# Nanobody replacements against the elastase inhibitor AFUEI

The target is AFUEI, an elastase inhibitor from Aspergillus. Its site consists of helical surface and adjoining loops, where acidic and polar side chains lie among hydrophobic ones.

Target sequence: MKFSLACLLALAGLQAALADPATCEKEAQFVKQELIGQPYTDAVANALQSNPIRVLHPGDMITMEYIASRLNIQVNENNEIISAHCA

Starting nanobody (VHH): EVQLVESGGGVVQPGGSLRLSCAASGFTGSILLVYWYRQAAGIERELIASISNRGTTHYVDSVKGRFTISRDNSENTMYLQMNSLRAEDTGLYYCAAIIQVDEDGDSIRRLYWGQGTLVTVSS

In silico complex, binder last:
């Protein structure tokens, strides 16, 4: 007898679930409007709602992969936020 | 209207301690991130500490180990405990906060600033 079924966990991809694209766009706009010039810190990251978040440093190689719900935060050499976008 | 009001500044000798408070009012919503900045005469305002709504903290090296940021969400009040004060800590201290304000079914996040409280460390 095979119950191949494992416990069915209806994970609906949700907690691995990424934030939706609209949430990312609102957060990118918020970062660009209010946080430019601020250091990017663990406290800032913890206060944002987006998942995933990618931090882009000067000289980083960036994949061409597009993920609409991923918040990209670009920082300068002093770790200060200079831009944000979703990709 | 959202207000942030700092208090607790004053004159203290080197090696002394002060506790700054920042009371937030005038909104319905939540405080997502709290900052403390300081500004010495002739210098741009610098971030010295921050704490998120989940308790994650950040400090700049010049205050790490001497200053402690904390918050009391039940009273919308934020604190900076300053120990082992030095003359270079003299300046105007501002709280700032990212507050999510709920208004008519919408939520809007903005950065708000207090007016500052003066700390003077002198012998």
């Amino acid at each position: 007898m095979k119950f191949s079924l494992a416990c069915l966990l209806a994970l609906a991809g949700l907690q691995a679930a990424l934030a939706d694209p609209a949430t990312c766009e609102k957060e990118a706009q918020f970062v660009k409007q209010e946080l430019i010039g601020q250091p990017y810190t663990d406290a800032v990251a913890n206060a944002l709602q987006s998942n995933p978040i990618r931090v882009l440093h000067p000289g980083d190689m960036i994949t061409m992969e597009y993920i609409a719900s991923r918040l990209n935060i670009q920082v300068n050499e002093n770790n200060e936020i200079i831009s944000a976008h979703c990709a | 209207e959202v207000q942030l009001v700092e208090s607790g500044g004053g004159v203290v000798q080197p090696g002394g301690s002060l506790r700054l408070s920042c009371a937030a009012s005038g909104f319905t919503g939540s405080i997502l991130l709290v900052y403390w900045y300081r500004q010495a005469a002739g210098i741009e305002r610098e971030l010295i500490a921050s704490i998120s709504n989940r308790g994650t903290t950040h400090y700049v090296d010049s205050v790490k180990g001497r200053f402690t940021i904390s918050r009391d969400n039940s009273e919308n009040t934020m604190y900076l405990q300053m120990n082992s004060l030095r003359a270079e800590d003299t300046g105007l201290y501002y709280c700032a906060a990212i507050i999510q304000v709920d208004e008519d079914g919408d939520s809007i996040r903005r950065l708000y600033w207090g007016q500052g409280t003066l700390v003077t460390v002198s012998s």

Residues are numbered sequentially along each chain, not by an antibody scheme. All structures and outcomes here are computed predictions, and real binding may differ.

At the start, the binder's CDR1 places L33 on target A43, V44 and A47, while CDR2 covers target T41, D42, A43 and N46. CDR3 reaches target E27, F30 and E34, and framework residues Y37 and L47 meet target Q38 and P39. Each design makes replacements in the binder, starting from the best design so far, and is compared with it.

## H58->D and I98->V

H58->D in CDR2 with I98->V in CDR3 scores above the starting design. H58 only rests against target T41, whereas D58 also hydrogen bonds to it and to the backbone of target D42 and A43. A short carboxylate suits backbone NH groups near the start of a helix, which may outweigh the nearby negative charge of target D42.

V98 keeps the contact with target F30, and binder Y35, R110 and L111 gain interactions. The credit cannot be divided between the replacements, and both are carried forward.

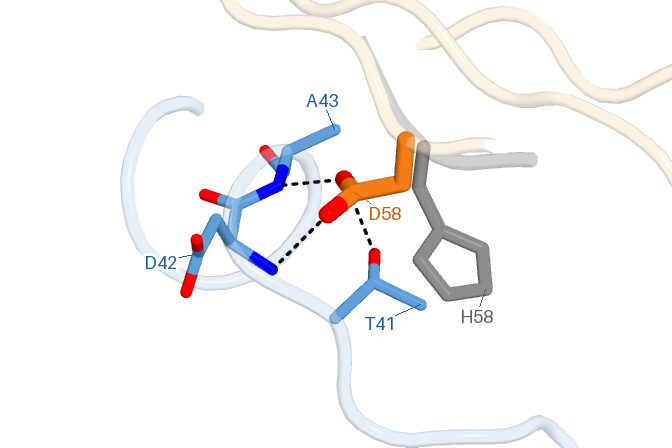
H58->D beside target T41, D42 and A43, with the old side chain gray, the new one orange and target residues blue. Each close-up shows one of several predicted models, with close polar atoms joined by dashes; some don't hold up in repeat predictions, and the text doesn't count them.

## R109->Y, R110->A and L111->V

The predicted effect of these CDR3 replacements is strongly negative. Beforehand, R109 forms a salt bridge with target E27, R110 lies against target E34, and L111 makes a backbone hydrogen bond to that glutamate. The variant cannot be placed reliably, but removing positive charge opposite an acidic surface is a plausible cost.

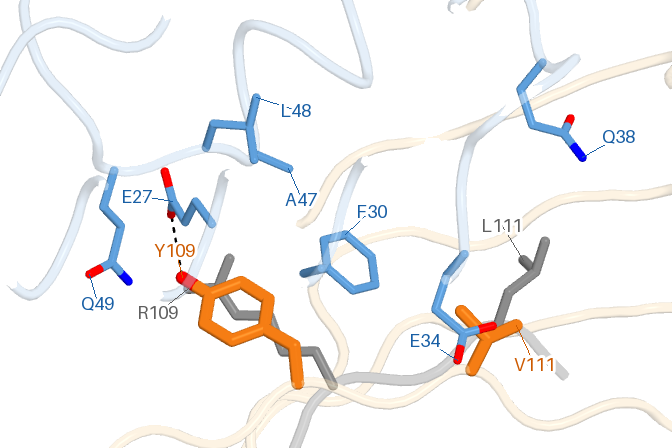
R109->Y and L111->V with target E27, F30, E34 and Q38.

## L33->P, R109->N and L111->Y

This combination scores far below the best design so far, and its binding position is uncertain. L33 normally covers target A43 and V44, and proline may distort CDR1 there. N109 lacks the charge to pair with target E27, while Y111 adds bulk near target E34. Any of these could contribute.

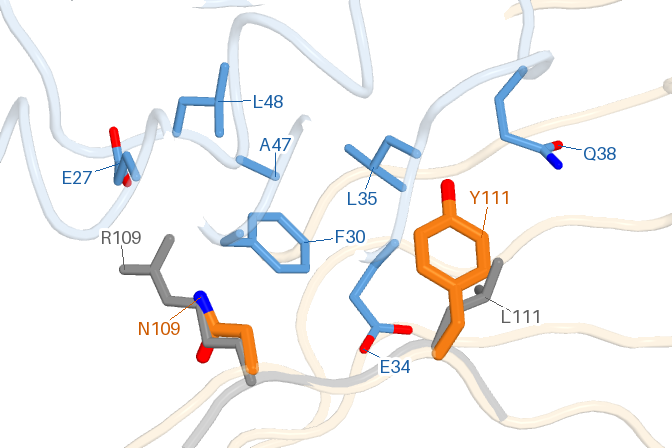
R109->N and L111->Y, overlaid on the earlier pose, near target E27, F30 and E34.

## T56->H and T57->I

Computed binding goes up with T56->H and T57->I in CDR2. H56 lies on target D42, A43 and N46 as threonine did, but without the hydrogen bond to N46. Neither residue at binder position 57 makes a lasting contact.

Elsewhere, binder S50 gains a hydrogen bond to target T41, and binder Y37 and S52 reach target P39 and A47, respectively, while binder Y35 and D58 lose some packing. The gain may reflect a resettling of the loop. Both replacements are kept.

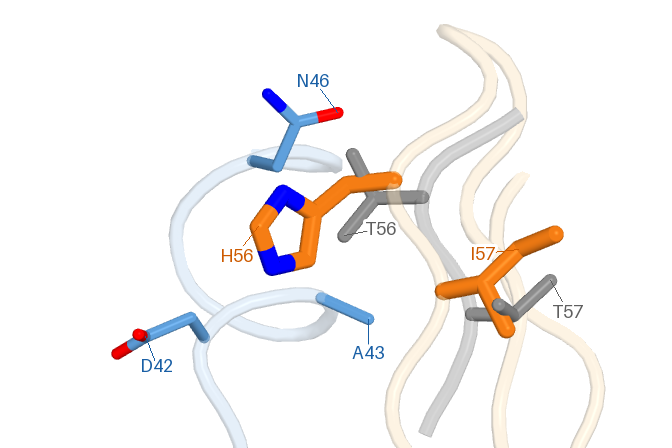
T56->H and T57->I near target D42, A43 and N46.

## R54->N, H56->V and D58->Y

These CDR2 replacements are computed to be highly unfavorable. R54 hydrogen bonds to target Q49 and the backbone of target N46 and L48, whereas the shorter N54 bonds only to target N46. V56 keeps the histidine's partners. Y58 still touches target T41 but gives up the backbone bonds to target D42 and A43. The thinner polar network probably explains the drop.

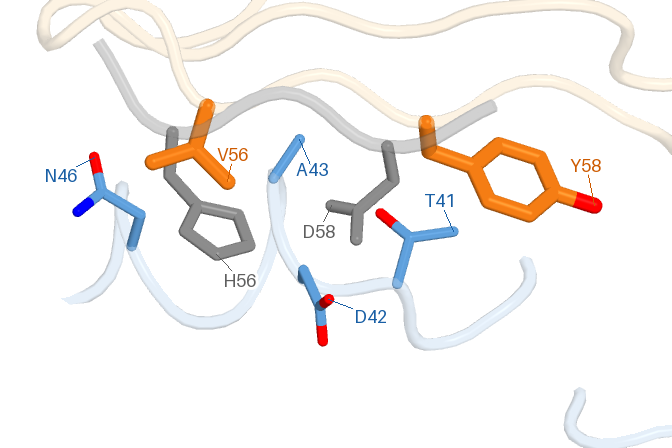
H56->V and D58->Y against target T41, D42, A43 and N46.

## H56->F and L111->W

This aromatic pair is far inferior by the score, and no dependable complex emerges. F56 removes the polar ring atoms beside target D42 and N46, and W111 may be too large for leucine's place next to target E34 and Q38.

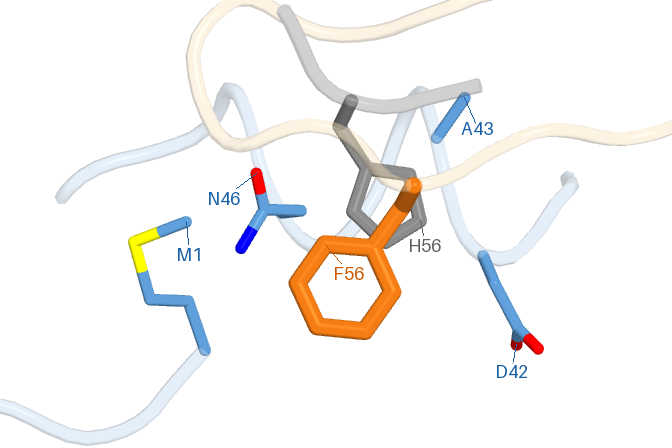
H56->F with target D42, A43 and N46.

## H56->A and V101->I

Computed binding goes down with H56->A and V101->I. A56 reaches target N46 but no longer target D42 or A43, and binder R54 loses its bond to target Q49. Position 101 in CDR3 makes no sustained contact either way, so the smaller side chain at 56 is the likelier cause.

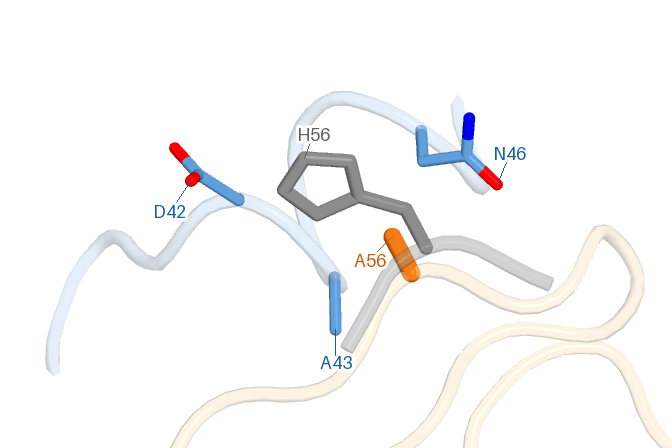
H56->A beside target D42, A43 and N46.

## L33->I and D58->V

L33->I with D58->V scores far below the best design so far. I33 stays on target V44 and trades target A43 for A47. V58 touches target T41, but its side chain cannot accept the backbone hydrogen bonds, and binder S50 also loses its bond to that threonine. Packing alone seems insufficient at position 58, although I33 may share the blame.

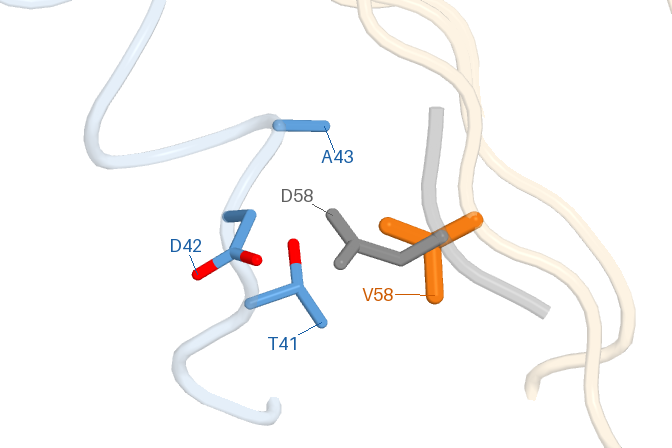
D58->V next to target T41, D42 and A43.

## S107->N and L111->V

This CDR3 pair has a large negative predicted effect. Binder position 107 only grazes target K26, before and after. V111 keeps the backbone bond to target E34 but leans on that residue instead of target Q38. Binder Y37, S52 and R54 also lose contacts, suggesting a wider shift, though the local changes hardly explain so large a drop.

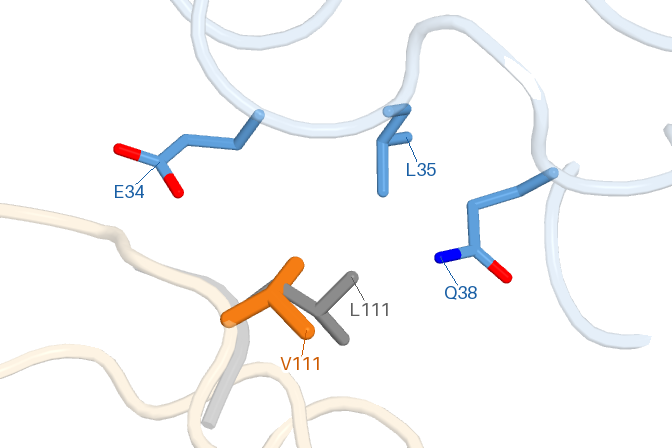
L111->V near target E34, L35 and Q38.

## S52->F and S107->N

Computed binding falls sharply with S52->F and S107->N, leaving the arrangement unresolved. The small S52 sits against target A43, N46 and A47 and hydrogen bonds to the asparagine. A phenyl ring cannot make that bond and probably does not fit. The share of the peripheral N107 is unknown.

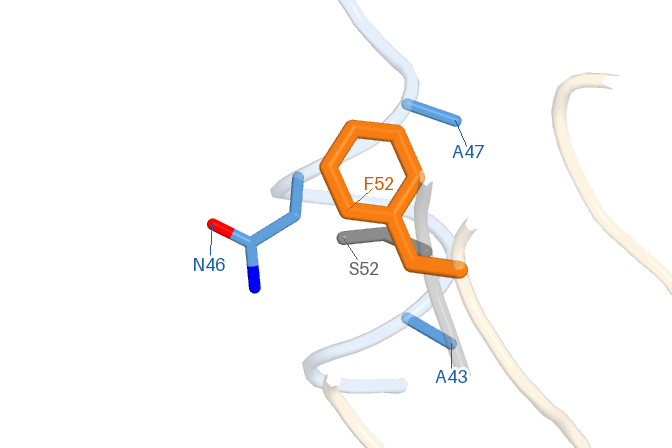
S52->F with target A43, N46 and A47.

## N53->H, V98->T and L111->N

The design with these replacements is much inferior by the score and has no trustworthy placement. Binder N53 only brushes the target beforehand, while V98 rests on target F30 and L111 on target Q38. Making those CDR3 side chains polar may weaken their packing.

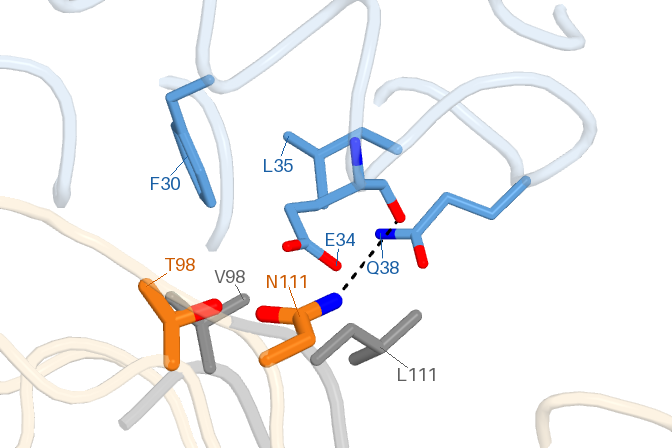
L111->N and V98->T with target F30, E34, L35 and Q38.

## Y35->V, N53->P and R109->Y

This set is computed to be very unfavorable, and its new contacts cannot be assigned. Binder Y35 and N53 have only marginal contacts to lose, though proline could strain CDR2. Tyrosine at 109 cannot reproduce the salt bridge to target E27, a loss common to every replacement of this arginine.

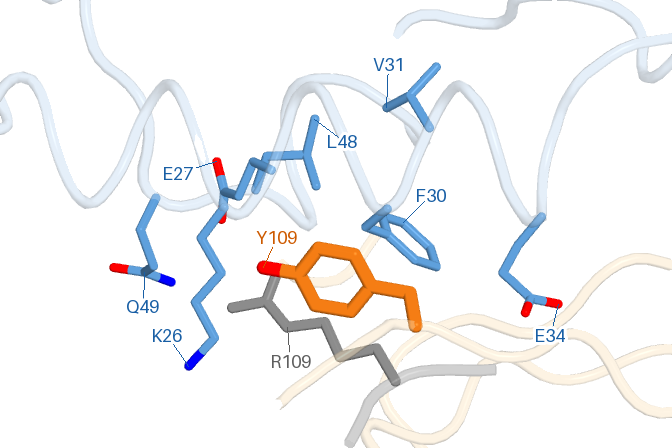
R109->Y, overlaid on the earlier pose, near target E27, F30 and E34.

## Y35->M, V101->I and E103->L

Together, Y35->M, V101->I and E103->L are superior by the score. Y35 in CDR1 skims target L35, Q38, P39 and V44, whereas M35 makes no persistent contact. Nor do CDR3 positions 101 and 103, before or after. Binder Y37 leaves target P39, and binder R54 loses its bond to target Q49.

The contacts do not explain the gain. Removing a negative charge may help against an acidic site, but that is conjecture. All three replacements are carried forward.

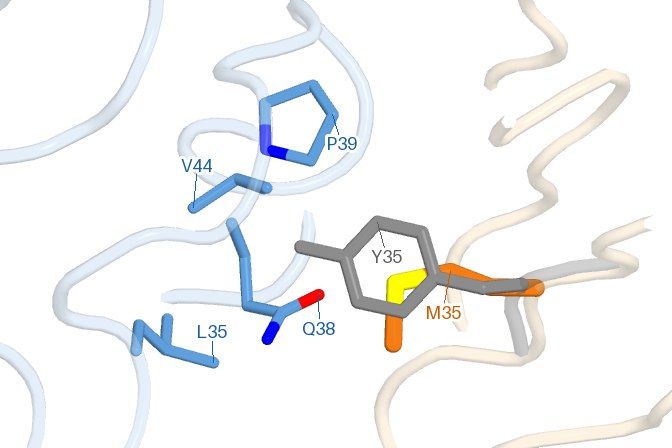
Y35->M beside target L35, Q38, P39 and V44.

## H56->N and D58->H

H56->N with D58->H scores far below the best design so far. N56 gains a hydrogen bond to target N46 but stops covering target D42 and A43. The restored H58 lacks the bond to the backbone of target A43, and binder S50 loses its bond to target T41. The new interaction apparently cannot offset these losses.

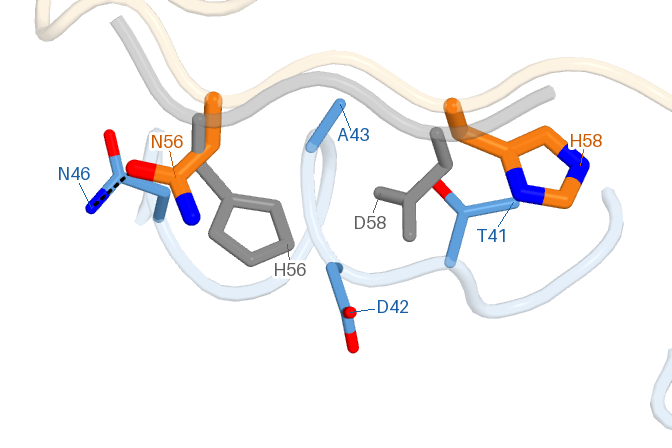
H56->N and D58->H with target T41, D42, A43 and N46.

## R54->N, D58->E and R110->E

The predicted effect of this trio is strongly negative, with no reliable geometry. N54 shortens the reach toward the target backbone, and E110 puts an acid where arginine met target E34. E58 keeps its charge but may be too long for the bond to target A43. These possible costs cannot be separated.

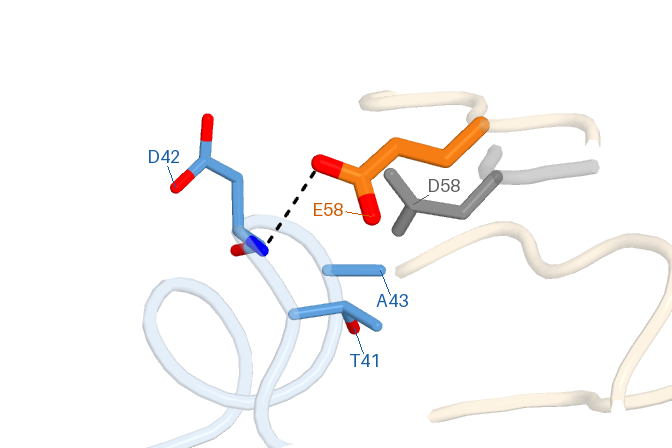
D58->E near target T41, D42 and A43.

## S50->M and S52->F

Replacing both CDR2 serines is computed to be highly unfavorable. The hydroxyls that bond to target T41 and N46 give way to large nonpolar groups. Crowding is a reasonable inference, though the modelled complex is too uncertain to show it.

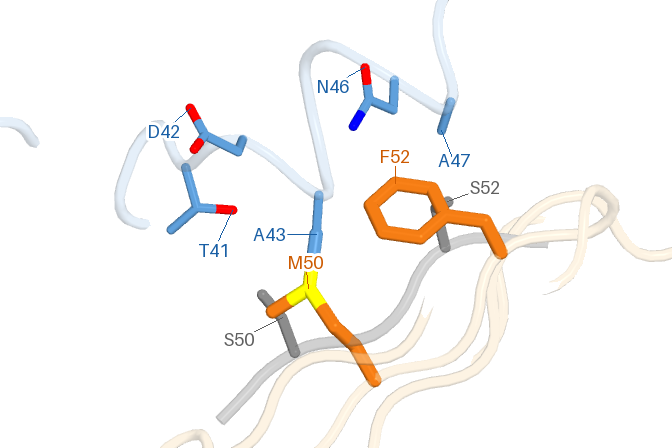
S50->M and S52->F with target T41, D42, A43, N46 and A47.

## G55->N and H56->I

Computed binding goes down with G55->N and H56->I. N55 loses glycine's faint contact with target N46, while I56 retains the histidine's partners. Binder S52 leaves target A47, but binder L33, R54 and D58 gain contacts, so the contacts give no clear explanation. The loop may prefer glycine's flexibility or histidine's flat, polar ring.

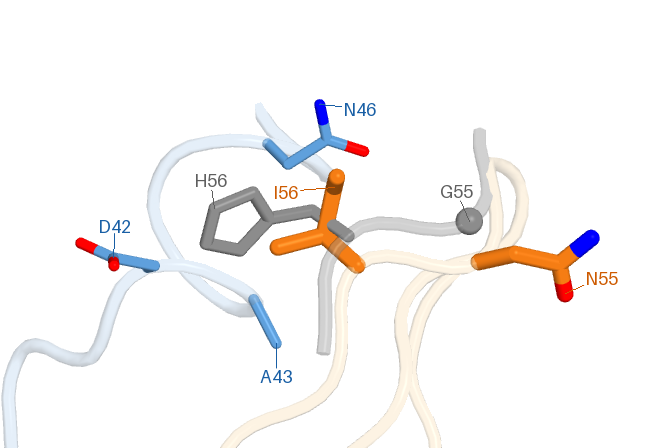
G55->N and H56->I beside target D42, A43 and N46.

## The resulting design and the target's preferences

The best design overall combines Y35->M, T56->H, T57->I, H58->D, I98->V, V101->I and E103->L. It scores far above the start, and its interface is predicted with confidence.

Final sequence: EVQLVESGGGVVQPGGSLRLSCAASGFTGSILLVMWYRQAAGIERELIASISNRGHIDYVDSVKGRFTISRDNSENTMYLQMNSLRAEDTGLYYCAAVIQIDLDGDSIRRLYWGQGTLVTVSS

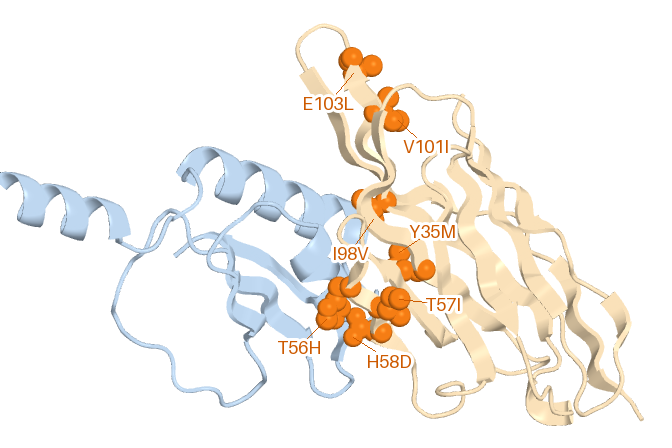
The final complex, with the target pale blue, the binder pale orange and side chains that differ from the start as orange spheres.

The predictions favor a closely fitting, polar CDR2 along target T41 to L48. On the binder, that means small hydroxyl side chains at 50 and 52, a long arginine at 54 reaching the target backbone, histidine at 56, and aspartate at 58 accepting a backbone hydrogen bond.

In CDR3, they favor a nonpolar residue at 98 on target F30, arginines at 109 and 110 facing target E27 and E34, and leucine at 111 beside target Q38. Binder L33, Y37 and L47 complete the interface.

Designs fare worse in the predictions when they add bulk at 50 or 52, remove the interface arginines, introduce loop prolines, or replace H56, D58 or L111. Because the replacements come in groups, each single-position preference remains an inference.